# Editing a nanobody against GrlR

The target is GrlR from Acetobacter, annotated as a negative regulator of type III secretion. The binder is a 120-residue nanobody with three variable loops, CDR1, CDR2 and CDR3.

Target sequence: MHMEDGLYAVNFSTANDSGSGVFYVRNNIIRGGDSGMAYFGSYSEDQNGNILGVLRISTHDSSVTSVFGPQAKDFDLIVKGQHNSGNLNLTAIAPDLGNASMKITGRRLLG

Starting nanobody: QVQLQESGGGLVQAGGSLRLSCAASGSVDQFLRTGWYRQAPGKQRELVAAITVFFRATYANSVKGRFTISRDNAANTVYLQMNSLKPEDTAVYYCNVLAADEDFDFENYWGQGTQVTVSS

Co-folded model of the target and the binder:
């Protein structure tokens, strides 16, 4: 099943912090952000809704701290999980940040 | 299981060049991110450069403009071209591969390291 193009909201958390953001999907390309970080990336989805994605997360406001802490300014985020009917349940790791992990949930907002 | 074979290290004069190679083989479905880390005596291991399956490269500030990472998917090999080498680049360089298997488990694989020594 394919993620539909459109706008998605996400909530993400680590052991010590949480946040939220939005992203837009078009043709398997992701562009989005939150109050401090921009998201750039792509993903693949198989017939069972399994997602694998790679994002670059880059600061756009140095006064805002990432959920991974103040050193996390420009890094890769590697994402896996499930898409089902516009809902996302994902786990991510940041290899450049000691393999720090993140849980991500998301939902489609508008078409 | 992924097996990594590093090559290209050695002794070089300051200002010289080396090209490191990391050939990956094994039974994983997808290599998501491959990179080079280095560890100098008495220091912690640090990222040098990494490249993702979508060919996005990142570099440590200390090597930007001098080092170039590239990937050959047909050969499952990642290269690090190191130019304008300085004595502070002296370290053991380790290849790292982040892969996903069929069960979508993330797996990190490390090479044994290759010594790079830059003399003044």
């Amino acid at each position: 099943m394919h993620m539909e193009d459109g706008l998605y909201a996400v909530n993400f958390s680590t052991a010590n912090d949480s946040g939220s953001g939005v992203f837009y999907v078009r043709n398997n390309i992701i562009r989005g952000g939150d109050s401090g970080m921009a998201y750039f990336g792509s993903y693949s989805e198989d017939q069972n809704g399994n997602i694998l994605g790679v994002l670059r997360i880059s600061t756009h406001d140095s006064s805002v701290t990432s959920v991974f802490g103040p050193q996390a300014k420009d890094f890769d985020l590697i994402v896996k999980g499930q898409h089902n009917s516009g809902n996302l349940n994902l786990t991510a790791i940041a290899p450049d940040l000691g393999n720090a992990s993140m849980k991500i949930t998301g939902r489609r907002l508008l078409g | 299981q992924v097996q990594l074979q590093e090559s290209g290290g050695g002794l070089v004069q300051a200002g010289g060049s080396l090209r490191l190679s990391c050939a990956a083989s094994g039974s994983v479905d997808q290599f998501l991110r491959t990179g080079w880390y280095r560890q100098a005596p008495g220091k912690q291991r640090e990222l040098v450069a990494a490249i993702t399956v979508f060919f996005r490269a990142t570099y440590a500030n200390s090597v930007k403009g001098r080092f170039t990472i590239s990937r050959d998917n047909a050969a499952n090999t990642v290269y690090l071209q190191m130019n304008s080498l300085k004595p502070e680049d002296t370290a053991v360089y380790y290849c790292n591969v982040l892969a996903a298997d069929e069960d979508f488990d993330f797996e990190n694989y490390w090479g044994q390291g290759t010594q790079v020594t830059v003399s003044s």

The site is mostly strand. It includes target residues F40 to S44, L52 to V54, R56, D76, I78, K80, T91 to I93 and N99, along with P95 and D96 in a loop. Numbering runs sequentially along each chain, without an antibody scheme. Edits are always in the binder, and target residues are labelled as such.

All structures and binding changes here are computed by a prediction model, and none is measured. Each variant is compared with the parent sequence, the best design so far. The starting nanobody has no reliable placement on the target, so its contacts are unknown.

## R56→H and F104→H

Histidine replaces a CDR2 arginine and a CDR3 phenylalanine. Engineered into the parent sequence, the pair is predicted to preserve binding. The placement stays uncertain, and neither edit is kept.

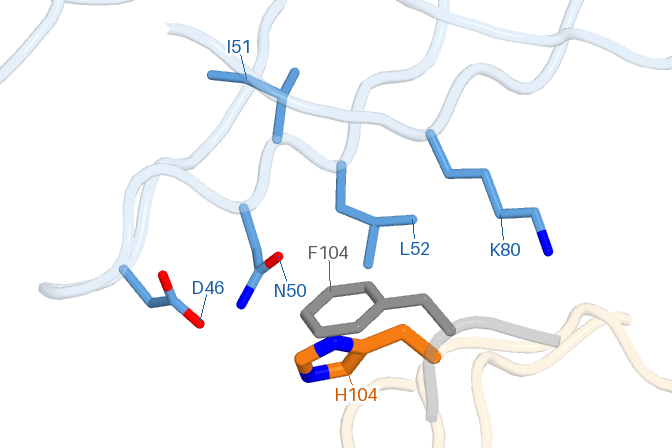
F104→H near target L52 and K80, with the old side chain gray, the new one orange and target residues blue. Only one of the repeated predictions is pictured each time, with dashes for its possible hydrogen bonds; some don't hold up in repeat predictions, and the text doesn't count them.

## R33→K and N108→D

These edits retain a positive charge in CDR1 and add a negative one in CDR3. Where they are made, predicted affinity slips. There is no trustworthy pose to explain why, and both are dropped.

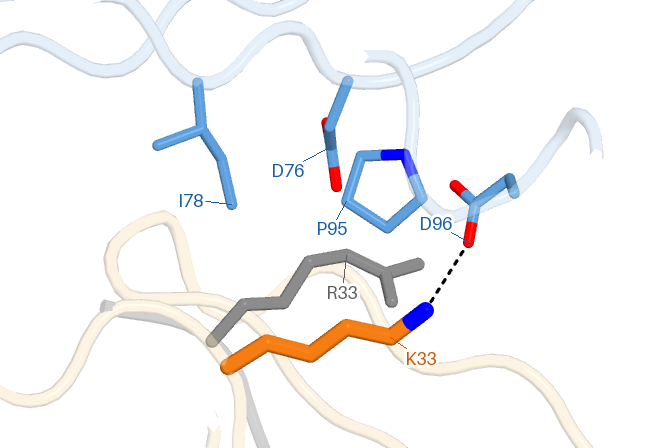
R33→K with target D76, I78, P95 and D96.

## L32→S and D105→S

Serine replaces a CDR1 leucine and a CDR3 aspartate. The computed binding call is a loss. Hydrophobic bulk and a charge disappear together, and without a settled pose neither can be blamed.

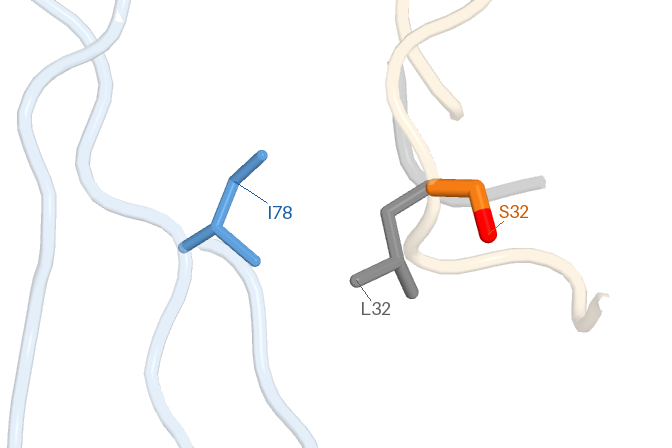
L32→S beside target I78.

## R33→Y and R56→Y

Consider exchanging arginines in CDR1 and CDR2 for tyrosines. Relative to the parent sequence, predicted affinity is lowered. The binder still finds no definite position, and the pair is set aside.

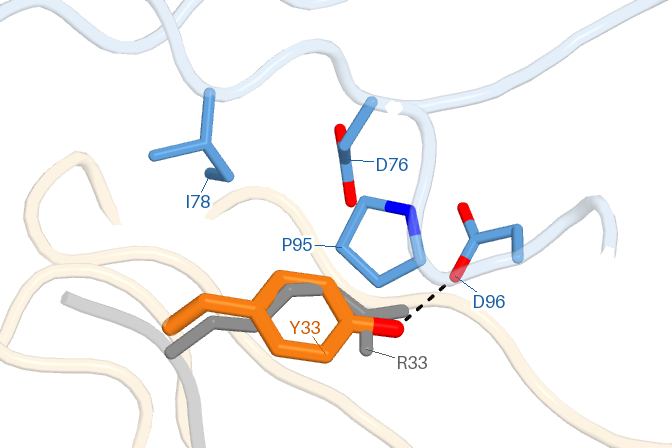
R33→Y near target D76, I78, P95 and D96.

## T52→I, F54→L and L98→P

Two CDR2 positions become aliphatic, and CDR3 receives a proline. Together they loosen modelled binding. Proline restricts the backbone, but the uncertain pose cannot tell us whether that matters.

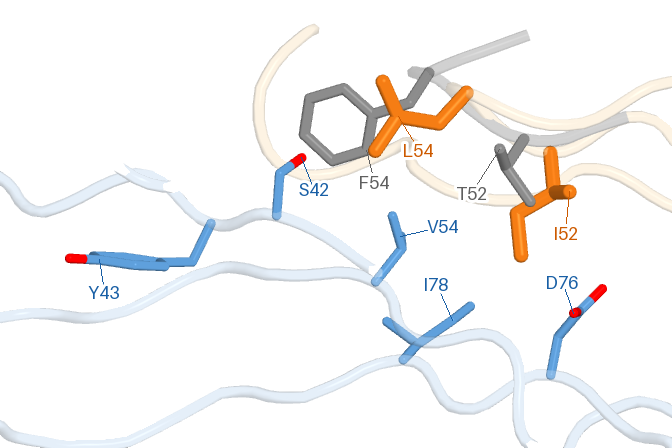
T52→I and F54→L with target S42, Y43, V54 and I78.

## F54→L and R56→E

Here CDR2 loses an aromatic ring and has a charge reversed. Predicted affinity is preserved, and the parent sequence stays. Because neither design docks convincingly, the tie says little about these positions.

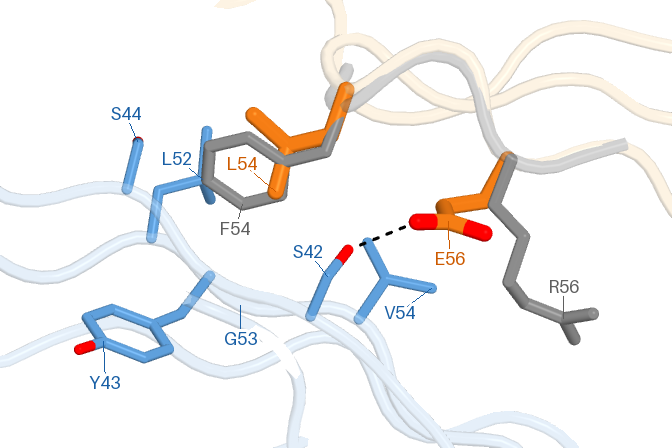
F54→L and R56→E near target S42 to S44 and L52 to V54, with the old binder overlaid on the new pose.

## R33→N and N108→S

Both edits, in CDR1 and CDR3, install smaller neutral polar side chains. The predicted call is a loss, again with no dependable contacts to interpret.

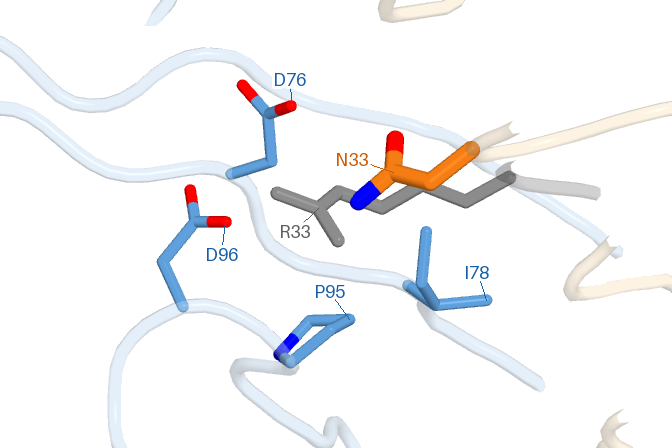
R33→N with target D76, I78, P95 and D96.

## R33→Y, T52→A, R56→Y and N108→S

Consider the two tyrosines again, now with smaller residues in CDR2 and CDR3. Computed affinity is lowered and the pose remains unresolved. The starting nanobody is still the parent sequence.

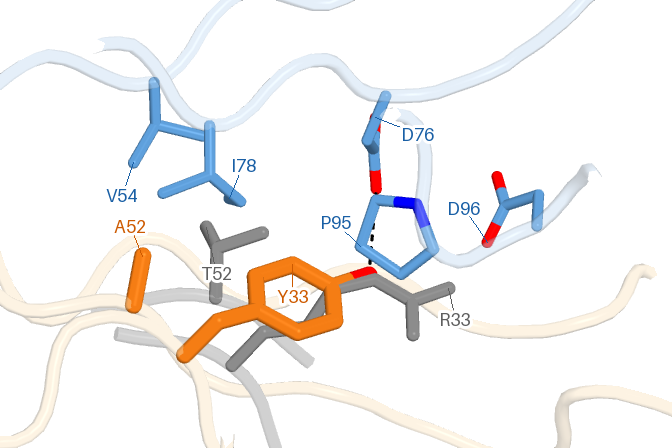
R33→Y and T52→A near target V54, I78, P95 and D96.

## V53→I, R56→Y and A100→L

This variant enlarges a hydrophobic residue in each of CDR2 and CDR3 and puts tyrosine at position 56. The edits tighten predicted binding greatly, making this the new parent sequence.

A definite pose appears. Y56 lies against target G41 and S42 and hydrogen-bonds to that serine. I53 grazes target L52 and V54, and L100 just reaches target K80. Tyrosine suits an exposed strand, offering a flat ring and a hydroxyl. Yet it accompanied predicted losses in earlier combinations, so the gain probably depends on its partners too.

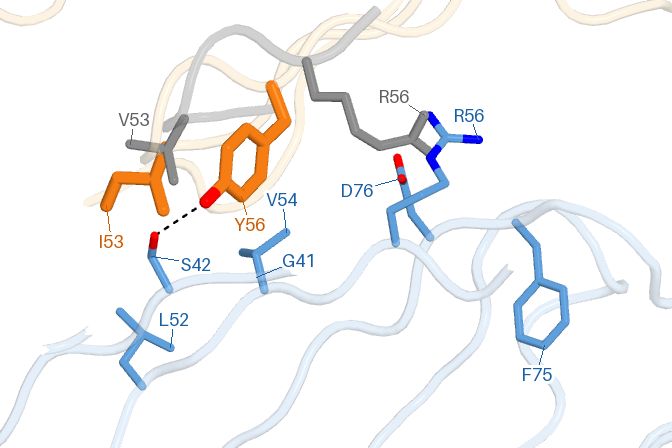
R56→Y and V53→I with target G41, S42, L52, V54 and R56.

## L32→F and T52→D

In the parent sequence, L32 rests on target L52 and I78, and T52 rests on target V54. Where they become phenylalanine and aspartate, predicted affinity falls sharply.

The pose becomes unreliable again. Aspartate would pay to shed water beside a valine, and the larger ring may crowd the neighbouring surface. Either could be responsible, and both are discarded.

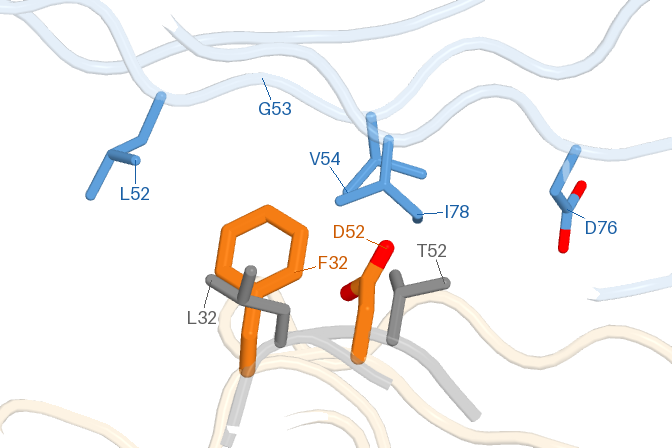
L32→F and T52→D near target L52, V54 and I78.

## F55→D and F104→D

F55 in CDR2 has no persistent target contact, while F104 in CDR3 makes a backbone hydrogen bond to target K80. The predicted call for changing both to aspartate is a gain, and both carry forward.

D55 stays off the target, and D104 retains the bond, which needs no particular side chain. L100 settles against target K80, while D105 loses its salt bridge there. The contacts give no clear explanation, though replacing exposed rings with water-friendly groups may help.

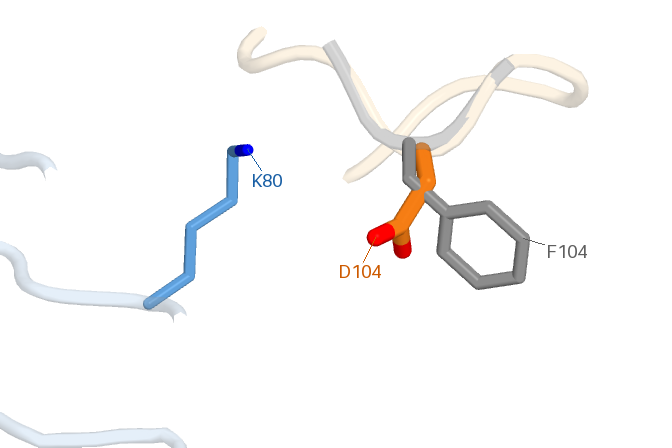
F104→D beside target K80.

## T52→V and A57→I

Consider two CDR2 edits, at T52, which touches target V54, and A57, which has no lasting contact. Predicted affinity is raised, and the parent sequence takes both.

V52 still meets target V54, and I57 forms a backbone hydrogen bond to target R56. I53 nestles against target L52 and G53, and Y56 bonds to the backbone of target G41. R33 loses a salt bridge to target D76, and F106 leaves target V79. Valine has threonine's shape with a methyl in place of the hydroxyl, which plausibly suits this nonpolar spot. Both new residues also favor strand geometry.

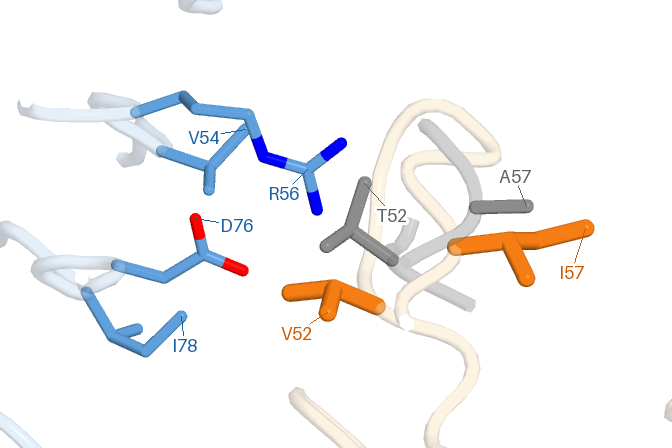
T52→V and A57→I with target V54, R56, D76 and I78.

## Q30→R, F31→I, R33→Y and N108→S

In CDR1, Q30 brushes target L52, F31 has no steady partner, and R33 lies against target P95 while forming a salt bridge with target D96. In CDR3, N108 hydrogen-bonds to target N99. Engineered into the parent sequence, the four edits tighten modelled binding and are all kept.

Y33 covers target I78 and P95 and hydrogen-bonds to target D96. R30 and I31 make no stable contacts, and S108 only skims target N99. Framework L47 now meets target D96 and V52 reaches target I78, although CDR2 gives up contacts with target G41, S44 and G53.

Tyrosine plausibly helps by serving both nonpolar and acidic neighbours, but its effect is not isolated. It also appeared in losing variants before the binder had a settled pose, so context seems to matter.

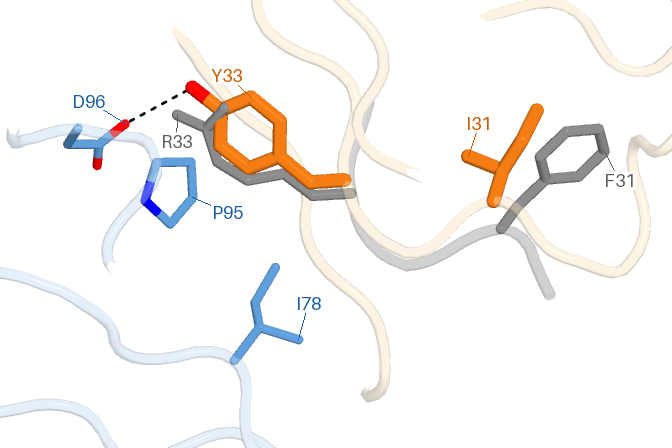
R33→Y and F31→I with target I78, P95 and D96.

## V52→D, F54→Y, I57→Y and T58→Y

All four positions are in CDR2. V52 contacts target V54 and I78, and F54 spans target S42, Y43, G53 and V54. The I57 backbone and T58 hydrogen-bond to target R56. Where these edits are made, computed affinity drops steeply.

No credible pose survives. Aspartate at position 52 has now accompanied both collapses, suggesting that charge is unwelcome there, though three new tyrosines could also disrupt the fit.

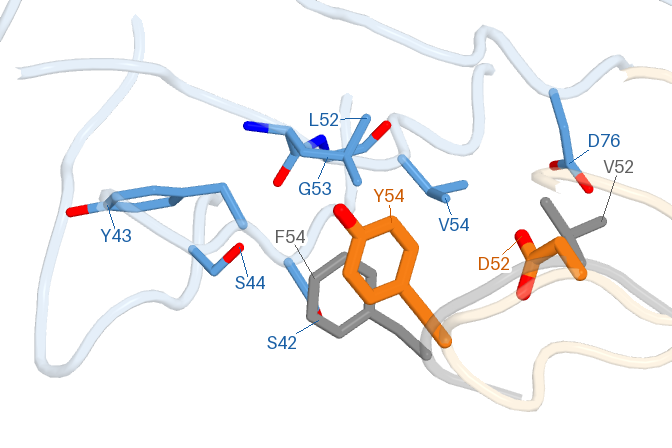
F54→Y and V52→D near target S42, Y43, G53 and V54, with the variant overlaid on the earlier design's pose.

## I53→F and D104→G

I53 sits against target L52 and V54, and the D104 backbone bonds to target K80. The predicted call for this pair is a large loss.

F53 extends to target G53 and I78, and G104 keeps the backbone bond. However, Y33 loses target I78, F54 loses target G53, and Y56 loses target G41. The ring may be displacing its neighbours, or glycine may make CDR3 too flexible.

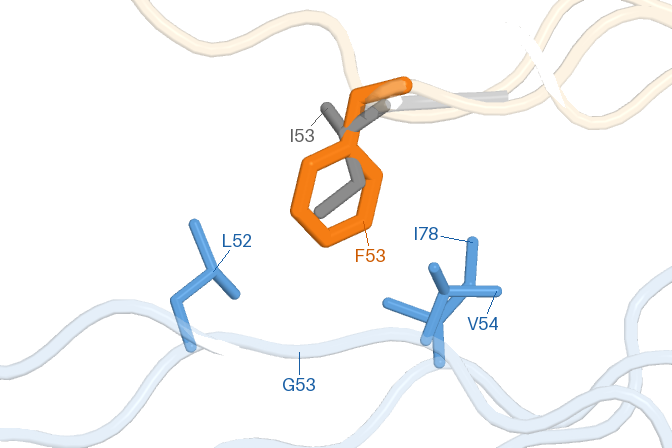
I53→F with target L52, G53, V54 and I78.

## I53→L and F54→Y

Consider subtler edits to I53, on target L52 and V54, and F54, which bridges the neighbouring target strands. Predicted affinity is lowered, so the parent sequence stands.

Both new residues keep the old contacts, and Y54 adds hydrogen bonds to target S44 and the backbones of target S44 and L52. The contacts therefore do not explain the loss. Leucine's different branching may fit less well, or the new bonds may not repay the cost of displacing water.

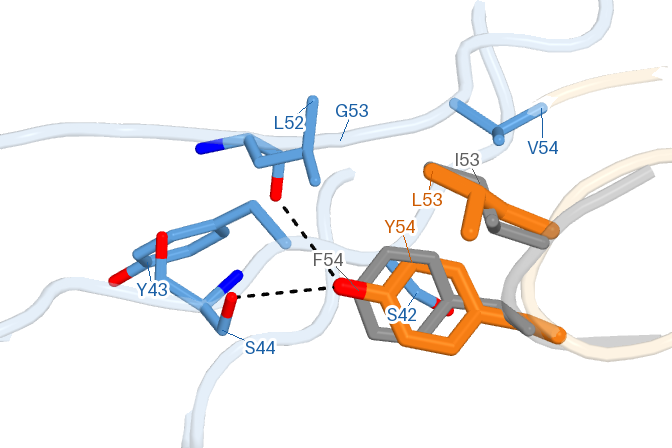
F54→Y and I53→L with target S42 to S44 and L52 to V54.

## I57→T, T58→S and D101→S

The I57 backbone and T58 hydrogen-bond to target R56, while D101 in CDR3 has no consistent contact. Together the edits preserve predicted binding and are not adopted.

T57 keeps the backbone bond, and S101 stays clear of the target. S58 loses its bond and only brushes target R56, D76 and D96, while I53 regains target G53. These positions seem fairly tolerant, although opposing effects could cancel.

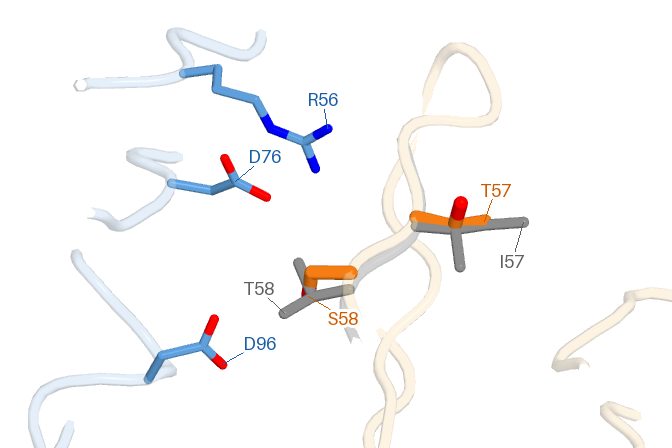
T58→S and I57→T near target R56, D76 and D96.

## Y56→N, L100→I, F106→E and S108→R

Y56 lies across target G41, S42, V54 and R56, hydrogen-bonding to the serine. L100 touches target K80, F106 covers target I78, K80 and I93, and S108 grazes target N99. Where all four change, expected affinity falls a long way.

The binder shifts. E106 forms a salt bridge with target K80, and R108 pairs with target D76 and D96. I100 adds target L52, and R30, L32 and Y37 gain contacts. But N56 makes only glancing contact, and Y33 loses target I78, P95 and D96. The new charge pairs apparently cannot make up for the lost aromatic packing.

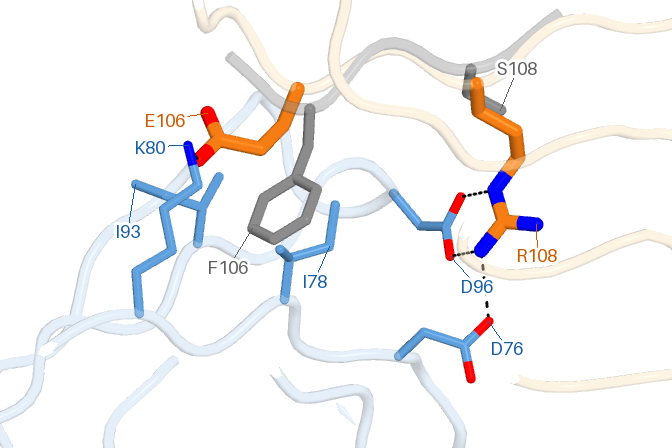
F106→E and S108→R near target D76, I78, K80, I93 and D96, with the old binder overlaid on the new pose.

## I53→V and S108→N

These edits restore starting residues at I53, which rests on target L52 and V54, and S108, which skims target N99. The computed call is a large loss.

N108 recovers its hydrogen bond and F54 reaches target L52, but V53 scarcely meets its partners and Y56 no longer lies against target S42. Removing one carbon may leave CDR2 poorly seated, though a cost from asparagine cannot be excluded.

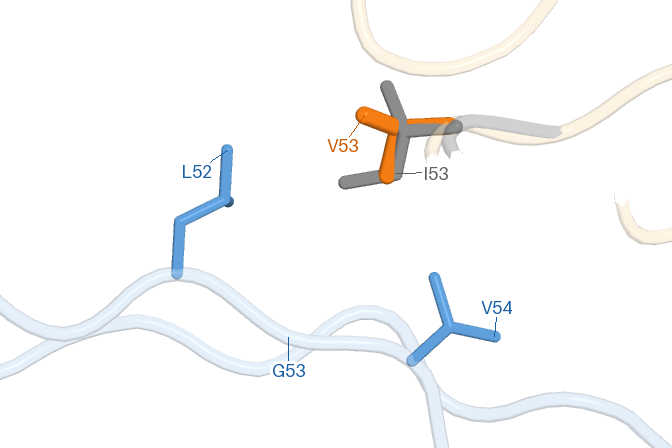
I53→V with target L52, G53 and V54.

## The resulting design

The best design is the parent sequence established by Q30→R, F31→I, R33→Y and N108→S. It also carries T52→V, V53→I, F55→D, R56→Y, A57→I, A100→L and F104→D. Its modelled interface is confident, and it is predicted to bind far better than the start.

Final sequence: QVQLQESGGGLVQAGGSLRLSCAASGSVDRILYTGWYRQAPGKQRELVAAIVIFDYITYANSVKGRFTISRDNAANTVYLQMNSLKPEDTAVYYCNVLALDEDDDFESYWGQGTQVTVSS

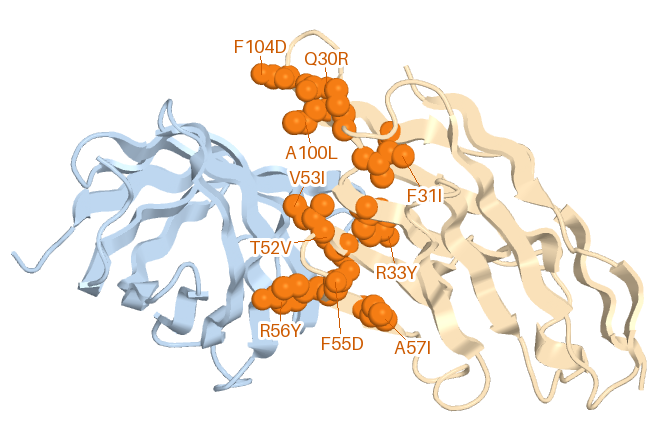
The whole final complex, with the target pale blue, the binder pale orange and side chains that differ from the start as orange spheres.

## What GrlR asks of a binder

The predictions favor close-fitting nonpolar side chains over target L52, V54, I78 and I93, supplied by binder L32, V52, I53, L98 and F106. Position 53 looks especially sensitive to shape, since variants with valine, leucine or phenylalanine all fall behind isoleucine, though each carries a second edit.

They also favor aromatic rings around that patch. F54 spans the strands at target Y43 and G53. Y56 and Y33 combine packing with hydrogen bonds, to target S42 and D96 respectively. Farther out, L47 meets target D96 and L100 meets target K80. Positions 57 and 104 bond through their backbones to target R56 and K80, and positions 57 and 58 appear to accept small polar side chains.

The predictions argue against charge at position 52, extra bulk at 32 or 53, and trading the rings at 56 and 106 for polar groups. These lessons come from combined edits, but across them added hydrogen bonds and salt bridges do not by themselves improve predicted binding, and keeping the nonpolar fit appears to matter more.